User: The target is a GNAT family acetyltransferase from Cyanophyceae.

Target sequence: MQVTLASLEDLDEVSRLFDQYRVFYNQSSDLDAATKFLQERFQNQDSTVLIARDCDRVVGFTQLYPSFSSVSMKRVWILNDLFVDALYRKQGIAKLLMNAAEQSDLF

Starting nanobody sequence: QVQLVESGGGLVQSGDSLRLSCTASGRSSDFYSMGWYRQAPGKRRELVADIYIDDYANYADSVKGRFTISRDNTKDTVYLQMNSLKPEDTAVYYCNARTPNGRENYWGKGTQVTVSS

Co-folded model of the target and the binder:
């Protein structure tokens, strides 16, 4: 199981999980809107997405948004979204994604 | 502002069970992990167990098979079921929660667990 930085090549797989994430939080499924939203994030470089893979399958993601800490007077990245494919729960994937995000130079 | 409130500690005999609970109050948050740490007199605070948003649970080796961590589906409460308690489990038990926004750690005030022989 490997965590990597997502790119536009990962858009379709991340969009599938992002749509499921939104449904989990009581939104209607809209894969086209999910894909368009994430495509804009990748193209505008205004988020960072880390993905977990089991072999060639994307099984989890986390999305970080840029922000600032006024107290530290520094750029920070906010872990805003984290979701694990329902079939891959209880395997430590959320821990893996959080650890990768925390140890990234992005923090 | 998030506050963590522990309950369930107390004085028990060796071999007994206790169940700790910890409820987050204040603003609702998506905690990506919640867990329990403990500190005995003269020792460093150590992880006992934590549970992640995907329901993955970790345990310290010293408590595996005896303790079980779980989380309420409504989401701001974590439980620690402590079975077959030993005198070496005597400590103050602290609830911990980690949030997505800013890598913040929140800590409860702690609840005392004392296990007599």
């Amino acid at each position: 199981m490997q965590v990597t930085l997502a790119s536009l090549e990962d858009l379709d797989e991340v969009s599938r999980l992002f749509d499921q994430y939104r449904v989990f939080y009581n939104q209607s499924s809209d894969l086209d809107a999910a894909t368009k939203f994430l495509q804009e994030r990748f193209q505008n470089q205004d988020s960072t997405v880390l993905i977990a893979r089991d072999c060639d399958r994307v099984v989890g993601f986390t999305q970080l948004y840029p922000s600032f800490s006024s107290v530290s007077m520094k750029r920070v990245w906010i872990l805003n979204d984290l979701f694990v494919d329902a079939l891959y729960r209880k395997q430590g994937i959320a821990k893996l994604l959080m650890n990768a995000a925390e140890q990234s130079d992005l923090f | 502002q998030v506050q963590l409130v522990e309950s369930g500690g107390g004085l028990v005999q060796s071999g007994d069970s206790l169940r700790l609970s910890c409820t987050a109050s204040g603003r609702s948050s998506d905690f990506y992990s919640m867990g329990w740490y403990r500190q005995a007199p003269g020792k460093r605070r150590e992880l006992v167990a934590d549970i992640y948003i995907d329901d993955y649970a970790n345990y310290a080796d010293s408590v595996k098979g005896r303790f079980t961590i779980s989380r309420d589906n409504t989401k701001d409460t974590v439980y620690l079921q402590m079975n077959s308690l030993k005198p070496e489990d005597t400590a103050v038990y602290y609830c911990n929660a980690r949030t997505p926004n800013g890598r913040e750690n929140y800590w409860g005030k702690g609840t005392q667990v004392t296990v007599s022989s």

All structures and outcomes here are computed rather than measured, with a model judging how each mutation affects the interface.

Numbering each chain sequentially, what does Y32L in the nanobody's CDR1 do?

Advisor: It scores above the starting sequence and becomes the working design. Y32 rests against target L79, L82 and M98 and hydrogen-bonds to the backbone of N80 and L82. Leucine gives up those bonds but keeps all three nonpolar neighbours, which suggests that a snug hydrophobic fit matters more here than the hydroxyl.

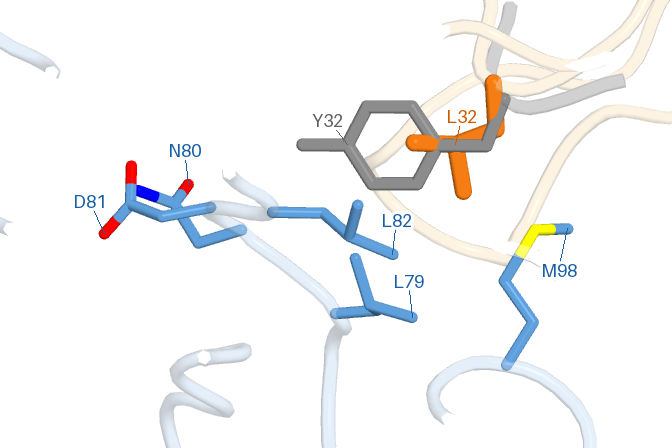
Y32L beside target L79, N80, L82 and M98, with the old side chain gray, the new one orange and the target's residues blue. Throughout, dashed lines are the polar contacts of just the one model drawn; the discussion ignores those that don't recur across predictions.

User: What about D54I, in CDR2?

Advisor: It scores far below the working design. D54 nestles among target V84, R89 and A94, makes a main-chain hydrogen bond with K90, and also bonds to the backbone of I93 and A94. Those last two begin a helix, where exposed amide groups welcome a carboxylate. Isoleucine cannot cap a helix this way, which may be why the model finds no reliable placement for the mutant.

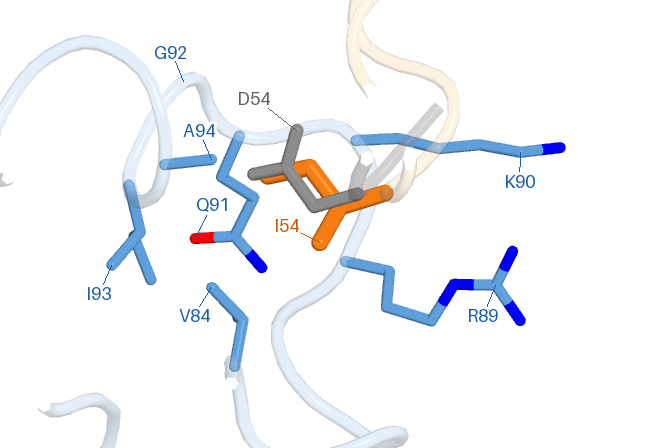
D54I laid onto the earlier design's pose, near target V84, R89, K90, I93 and A94.

User: How does the neighbouring I53L fare?

Advisor: This mutant lands far below the working design. The nanobody's I53 only grazes target Y25, L82 and A94, yet with leucine the predicted binding mode becomes uncertain. Such light contacts don't explain the drop. Isoleucine's branching may help shape the loop that presents D54.

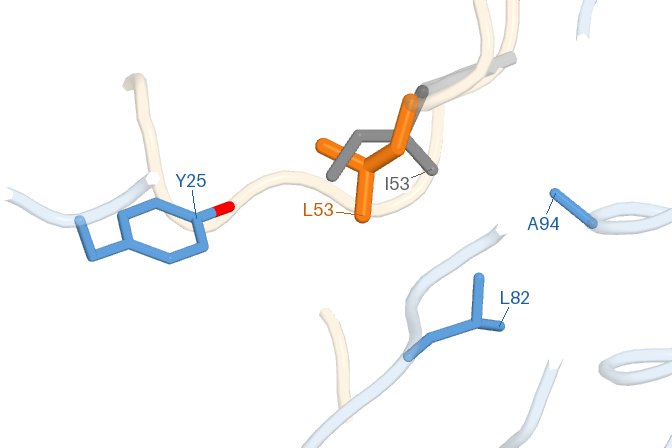
I53L with target Y25, L82 and A94.

User: What happens with N101G, in CDR3?

Advisor: It scores above the working design and is carried forward alongside Y32L. Both asparagine and glycine make a main-chain hydrogen bond to L79, on a target strand, so the contacts don't account for the gain. Possibly glycine's small size and flexibility let the loop settle more easily against that strand.

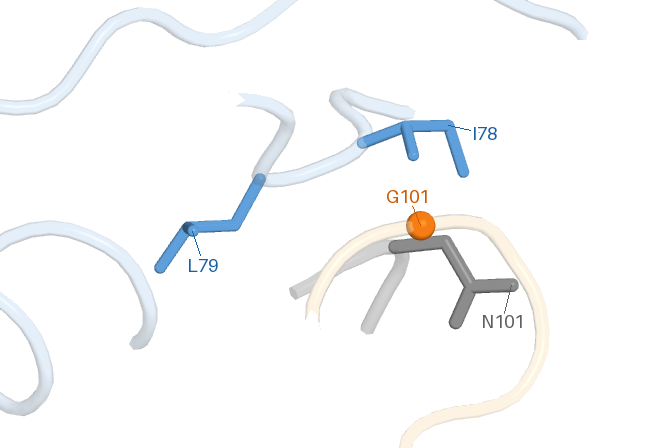
N101G next to target I78 and L79.

User: And Y52W, in CDR2?

Advisor: The result is far below the working design. Like tyrosine, tryptophan lies against A94, K95 and M98 on the target helix, but the nanobody's L32 loses its contact with target L79. The larger ring may nudge the nanobody out of its fit on the nearby strand.

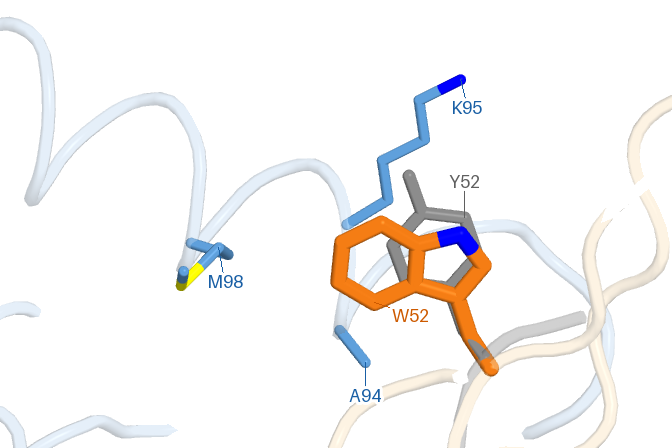
Y52W against target A94, K95 and M98.

User: What does Y52G do at the same position?

Advisor: It also scores far below the working design. Glycine removes the ring that covers target A94, K95 and M98, and no dependable complex is predicted. Taken with tryptophan, this suggests the helix face needs covering by something close to tyrosine in size and shape.

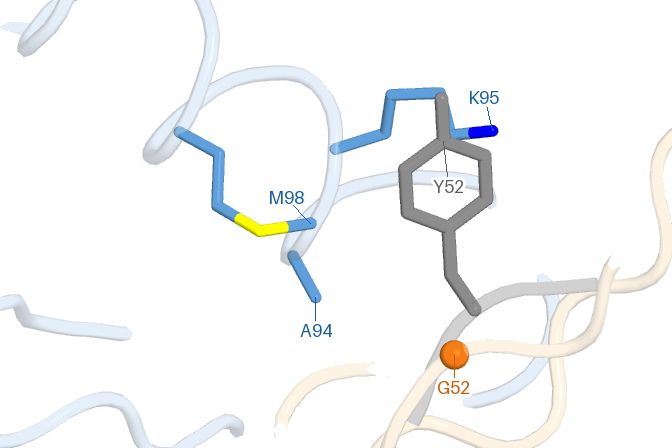
Y52G with target A94, K95 and M98.

User: How about S33G, in CDR1?

Advisor: That one scores below the working design. Serine just brushes target M98, while glycine has no consistent contact with the target. The lost touch is small, so added flexibility beside the nanobody's L32 may contribute too.

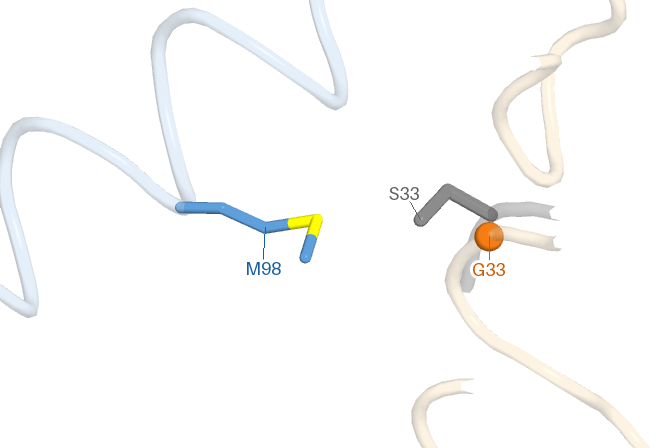
S33G near target M98.

User: What comes of P100F, in CDR3?

Advisor: It scores above the working design, which now becomes Y32L/P100F/N101G. Proline touches target L79 and N80, and phenylalanine extends that reach to D81 and L82. Elsewhere, the nanobody's R103 gains a hydrogen bond to the backbone of target W77 and leans on L79, while its Y52 loses contact with target A94. Broader coverage of the strand seems to outweigh that loss.

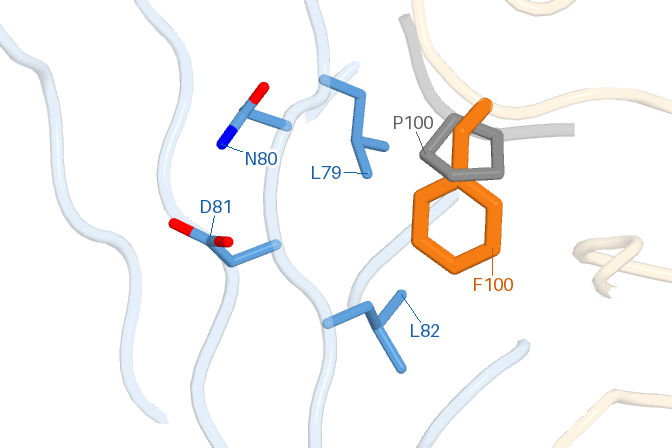
P100F along target L79, N80, D81 and L82.

User: Where does G101R come out?

Advisor: Below the working design. Arginine hydrogen-bonds to target Y21 and the backbone of N80, but glycine's main-chain bond to L79 disappears. The nanobody's L32 also leaves target L79, its Y52 leaves M98, and its R98 loses a salt bridge to E102. Accommodating a long side chain here apparently costs more across the interface than the new bonds return.

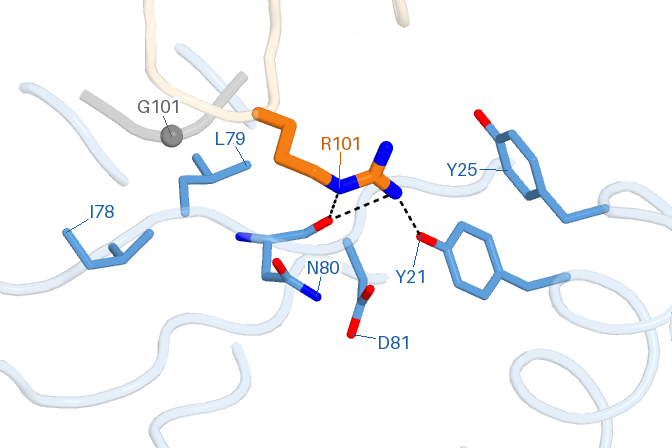
G101R among target Y21, Y25, L79 and N80.

User: What is the effect of D54R?

Advisor: It falls far below the working design. The model can no longer dock the nanobody with confidence. Arginine puts a long, positive side chain beside target R89 and K90, and it cannot accept hydrogen bonds from the start of the helix as aspartate can.

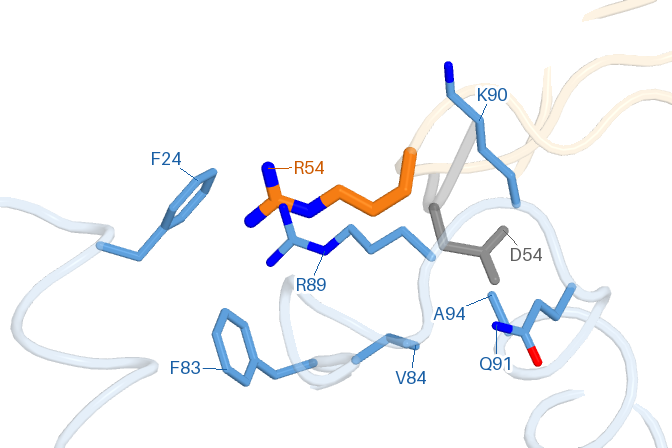
D54R laid onto the earlier design's pose, near target V84, R89, K90 and A94.

User: And F100S?

Advisor: The mutant scores below the working design. Serine keeps target L79 and N80 but, like proline, fails to reach D81 and L82. The nanobody's D30 loses a hydrogen bond to target Y25, and its R103 no longer rests on L79. Its Y52 and R98 pick up contacts with target A94 and M98 respectively, but these don't seem to compensate for the missing ring.

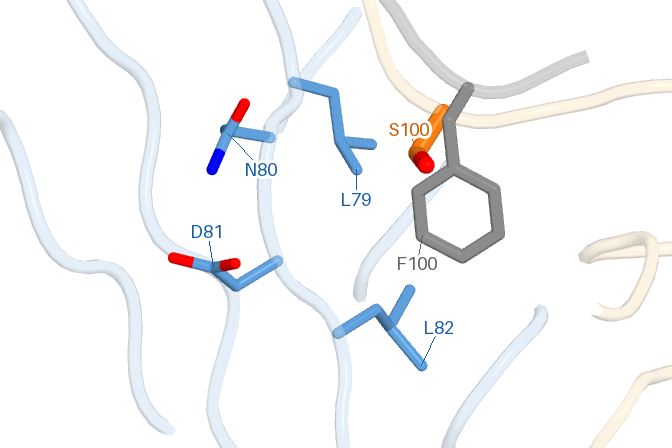
F100S along target L79, N80, D81 and L82.

User: What does N58S, in CDR2, change?

Advisor: It scores about level with the working design, so N58 stays. Asparagine and serine both only skim target K95. This position appears to lie at the rim of the interface, where either small polar residue will do.

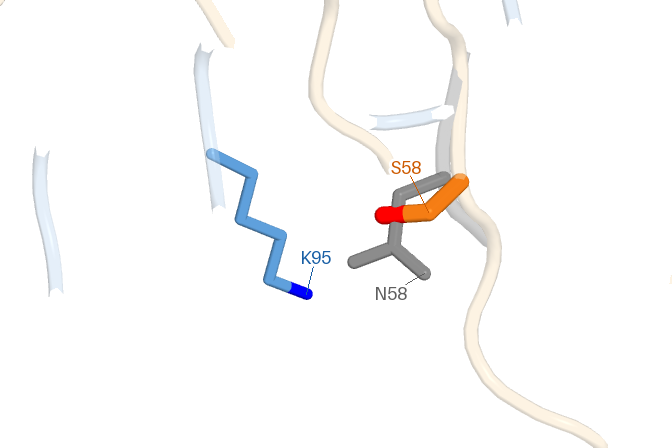
N58S near target K95.

User: How does D54A do?

Advisor: It scores far below the working design. Alanine is too small to crowd target V84, R89 or A94, yet the predicted pose is again unreliable. That points to the loss of aspartate's hydrogen bonds to the target helix, since bulk alone cannot explain it.

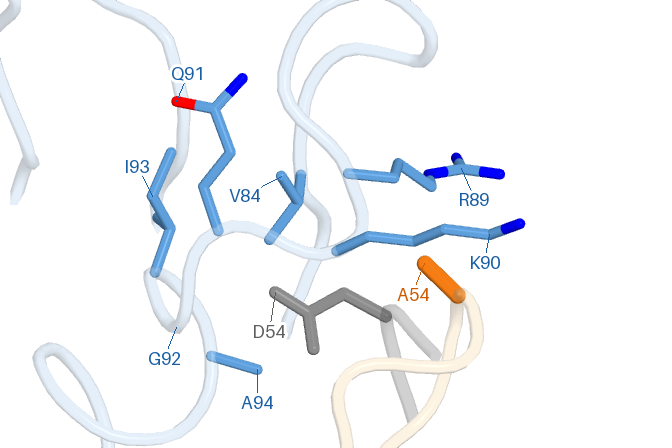
D54A laid onto the earlier design's pose, near target V84, R89, I93 and A94.

User: What about L32M?

Advisor: This one comes in far below the working design. Methionine meets the same target L79, L82 and M98 as leucine, and the only contact lost is between the nanobody's F100 and target D81. That hardly explains so large a drop, though a flexible, unbranched chain may fill the space less firmly.

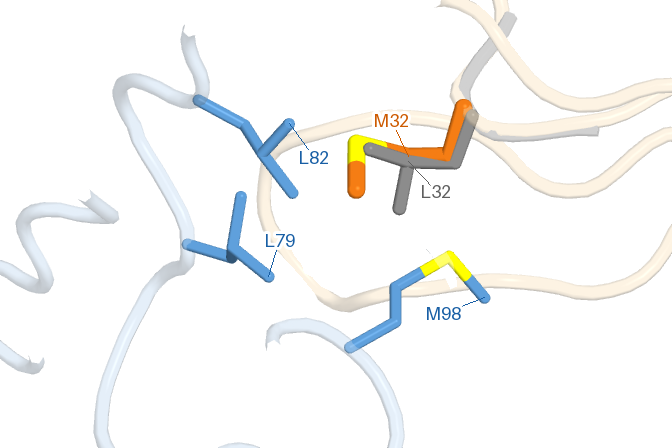
L32M beside target L79, L82 and M98.

User: How does D54T turn out?

Advisor: Far below the working design. No trustworthy pose emerges, although threonine is small and can form hydrogen bonds. Its hydroxyl presumably lacks the reach and charge with which aspartate engages the backbone of target I93 and A94.

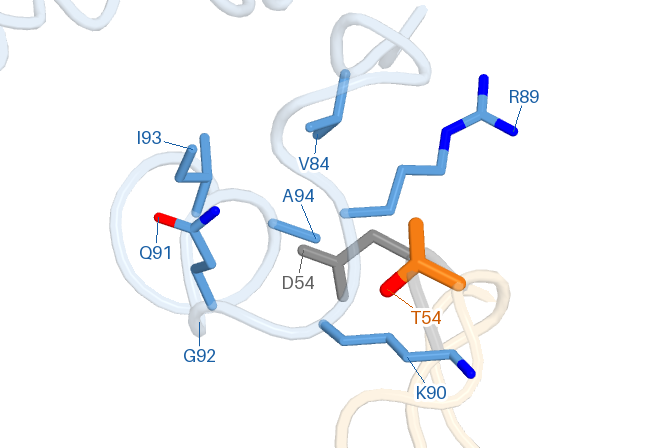
D54T laid onto the earlier design's pose, near target R89, K90, I93 and A94.

User: What happens with Y56K, in CDR2?

Advisor: It scores far below the working design. Tyrosine lies along the target loop of K90, Q91 and G92, and with lysine the model is unsure where the nanobody sits. The likely costs are losing a flat ring against that loop and adding positive charge near target K90 and K95.

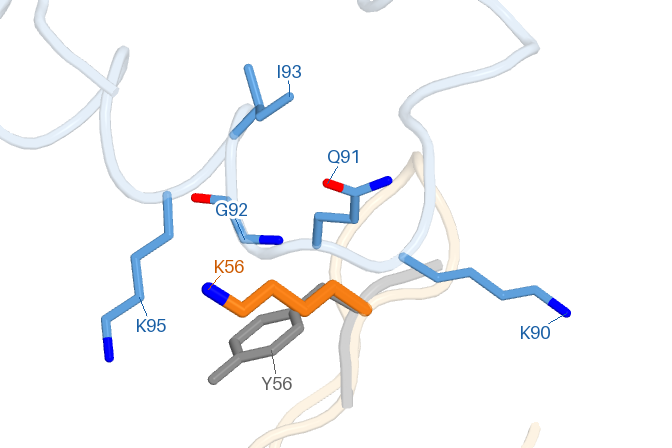
Y56K laid onto the earlier design's pose, near target K90, Q91, G92 and K95.

User: And D54M?

Advisor: It ends up far below the working design. Methionine could in principle adapt to target V84 and A94, but no convincing complex is predicted. Like the other replacements, it lacks the carboxylate that appears to anchor CDR2 on the target helix.

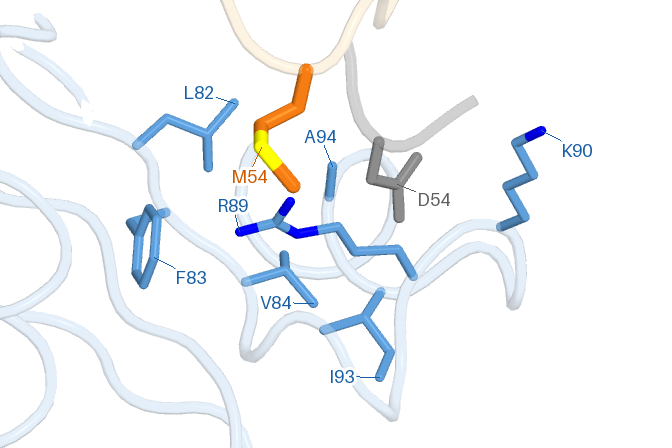
D54M among target V84, R89, K90, I93 and A94.

User: What does L32I do?

Advisor: It scores far below the working design. Isoleucine keeps target L79 and M98 but loses L82. The nanobody's Y52 trades target M98 for A94, and its R103 now touches M98. Since isoleucine and leucine are isomers, the position of the branch probably decides how well the side chain fits.

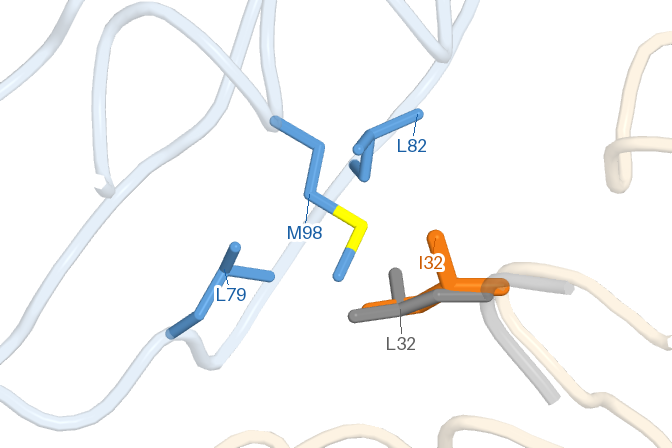
L32I beside target L79, L82 and M98.

User: Which design is best overall?

Advisor: Y32L/P100F/N101G, which scores far above the starting nanobody and has a confidently predicted interface.

Its sequence is: QVQLVESGGGLVQSGDSLRLSCTASGRSSDFLSMGWYRQAPGKRRELVADIYIDDYANYADSVKGRFTISRDNTKDTVYLQMNSLKPEDTAVYYCNARTFGGRENYWGKGTQVTVSS

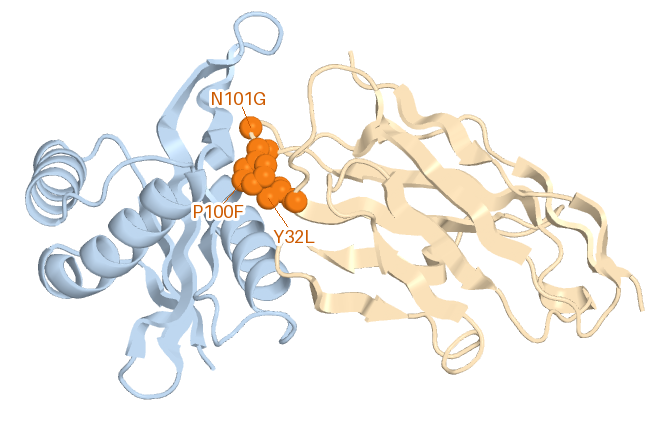
The whole final complex, with the target pale blue, the nanobody pale orange and the side chains that differ from the start as orange spheres.

User: What does this target want from a binder?

Advisor: The predictions favor a binder that holds two neighbouring areas. At the target's loop and helix from R89 to M98, they favor aspartate at nanobody position 54, apparently as a helix cap, with Y52 against the helix, Y56 against the loop and I53 between them in CDR2.

Along the target strand from L79 to L82, they favor leucine at nanobody position 32 to bridge toward target M98, a broad ring such as phenylalanine at 100, and glycine at 101, bonded through its backbone. Serine is preferred to glycine at 33, while 58 accepts asparagine or serine.

The nanobody's R98 and R103 form modelled salt bridges with target E102 and D105, its D30 bonds to target Y25, and its D55 touches target K90. None of those four is mutated, so their importance is untested.

The predictions argue against replacing the nanobody's D54, shrinking or enlarging Y52, shrinking F100, or putting lysine at 56 or arginine at 101. They also discourage treating similar hydrophobic residues as interchangeable, since I53L, L32M and L32I each bring a large drop in predicted binding.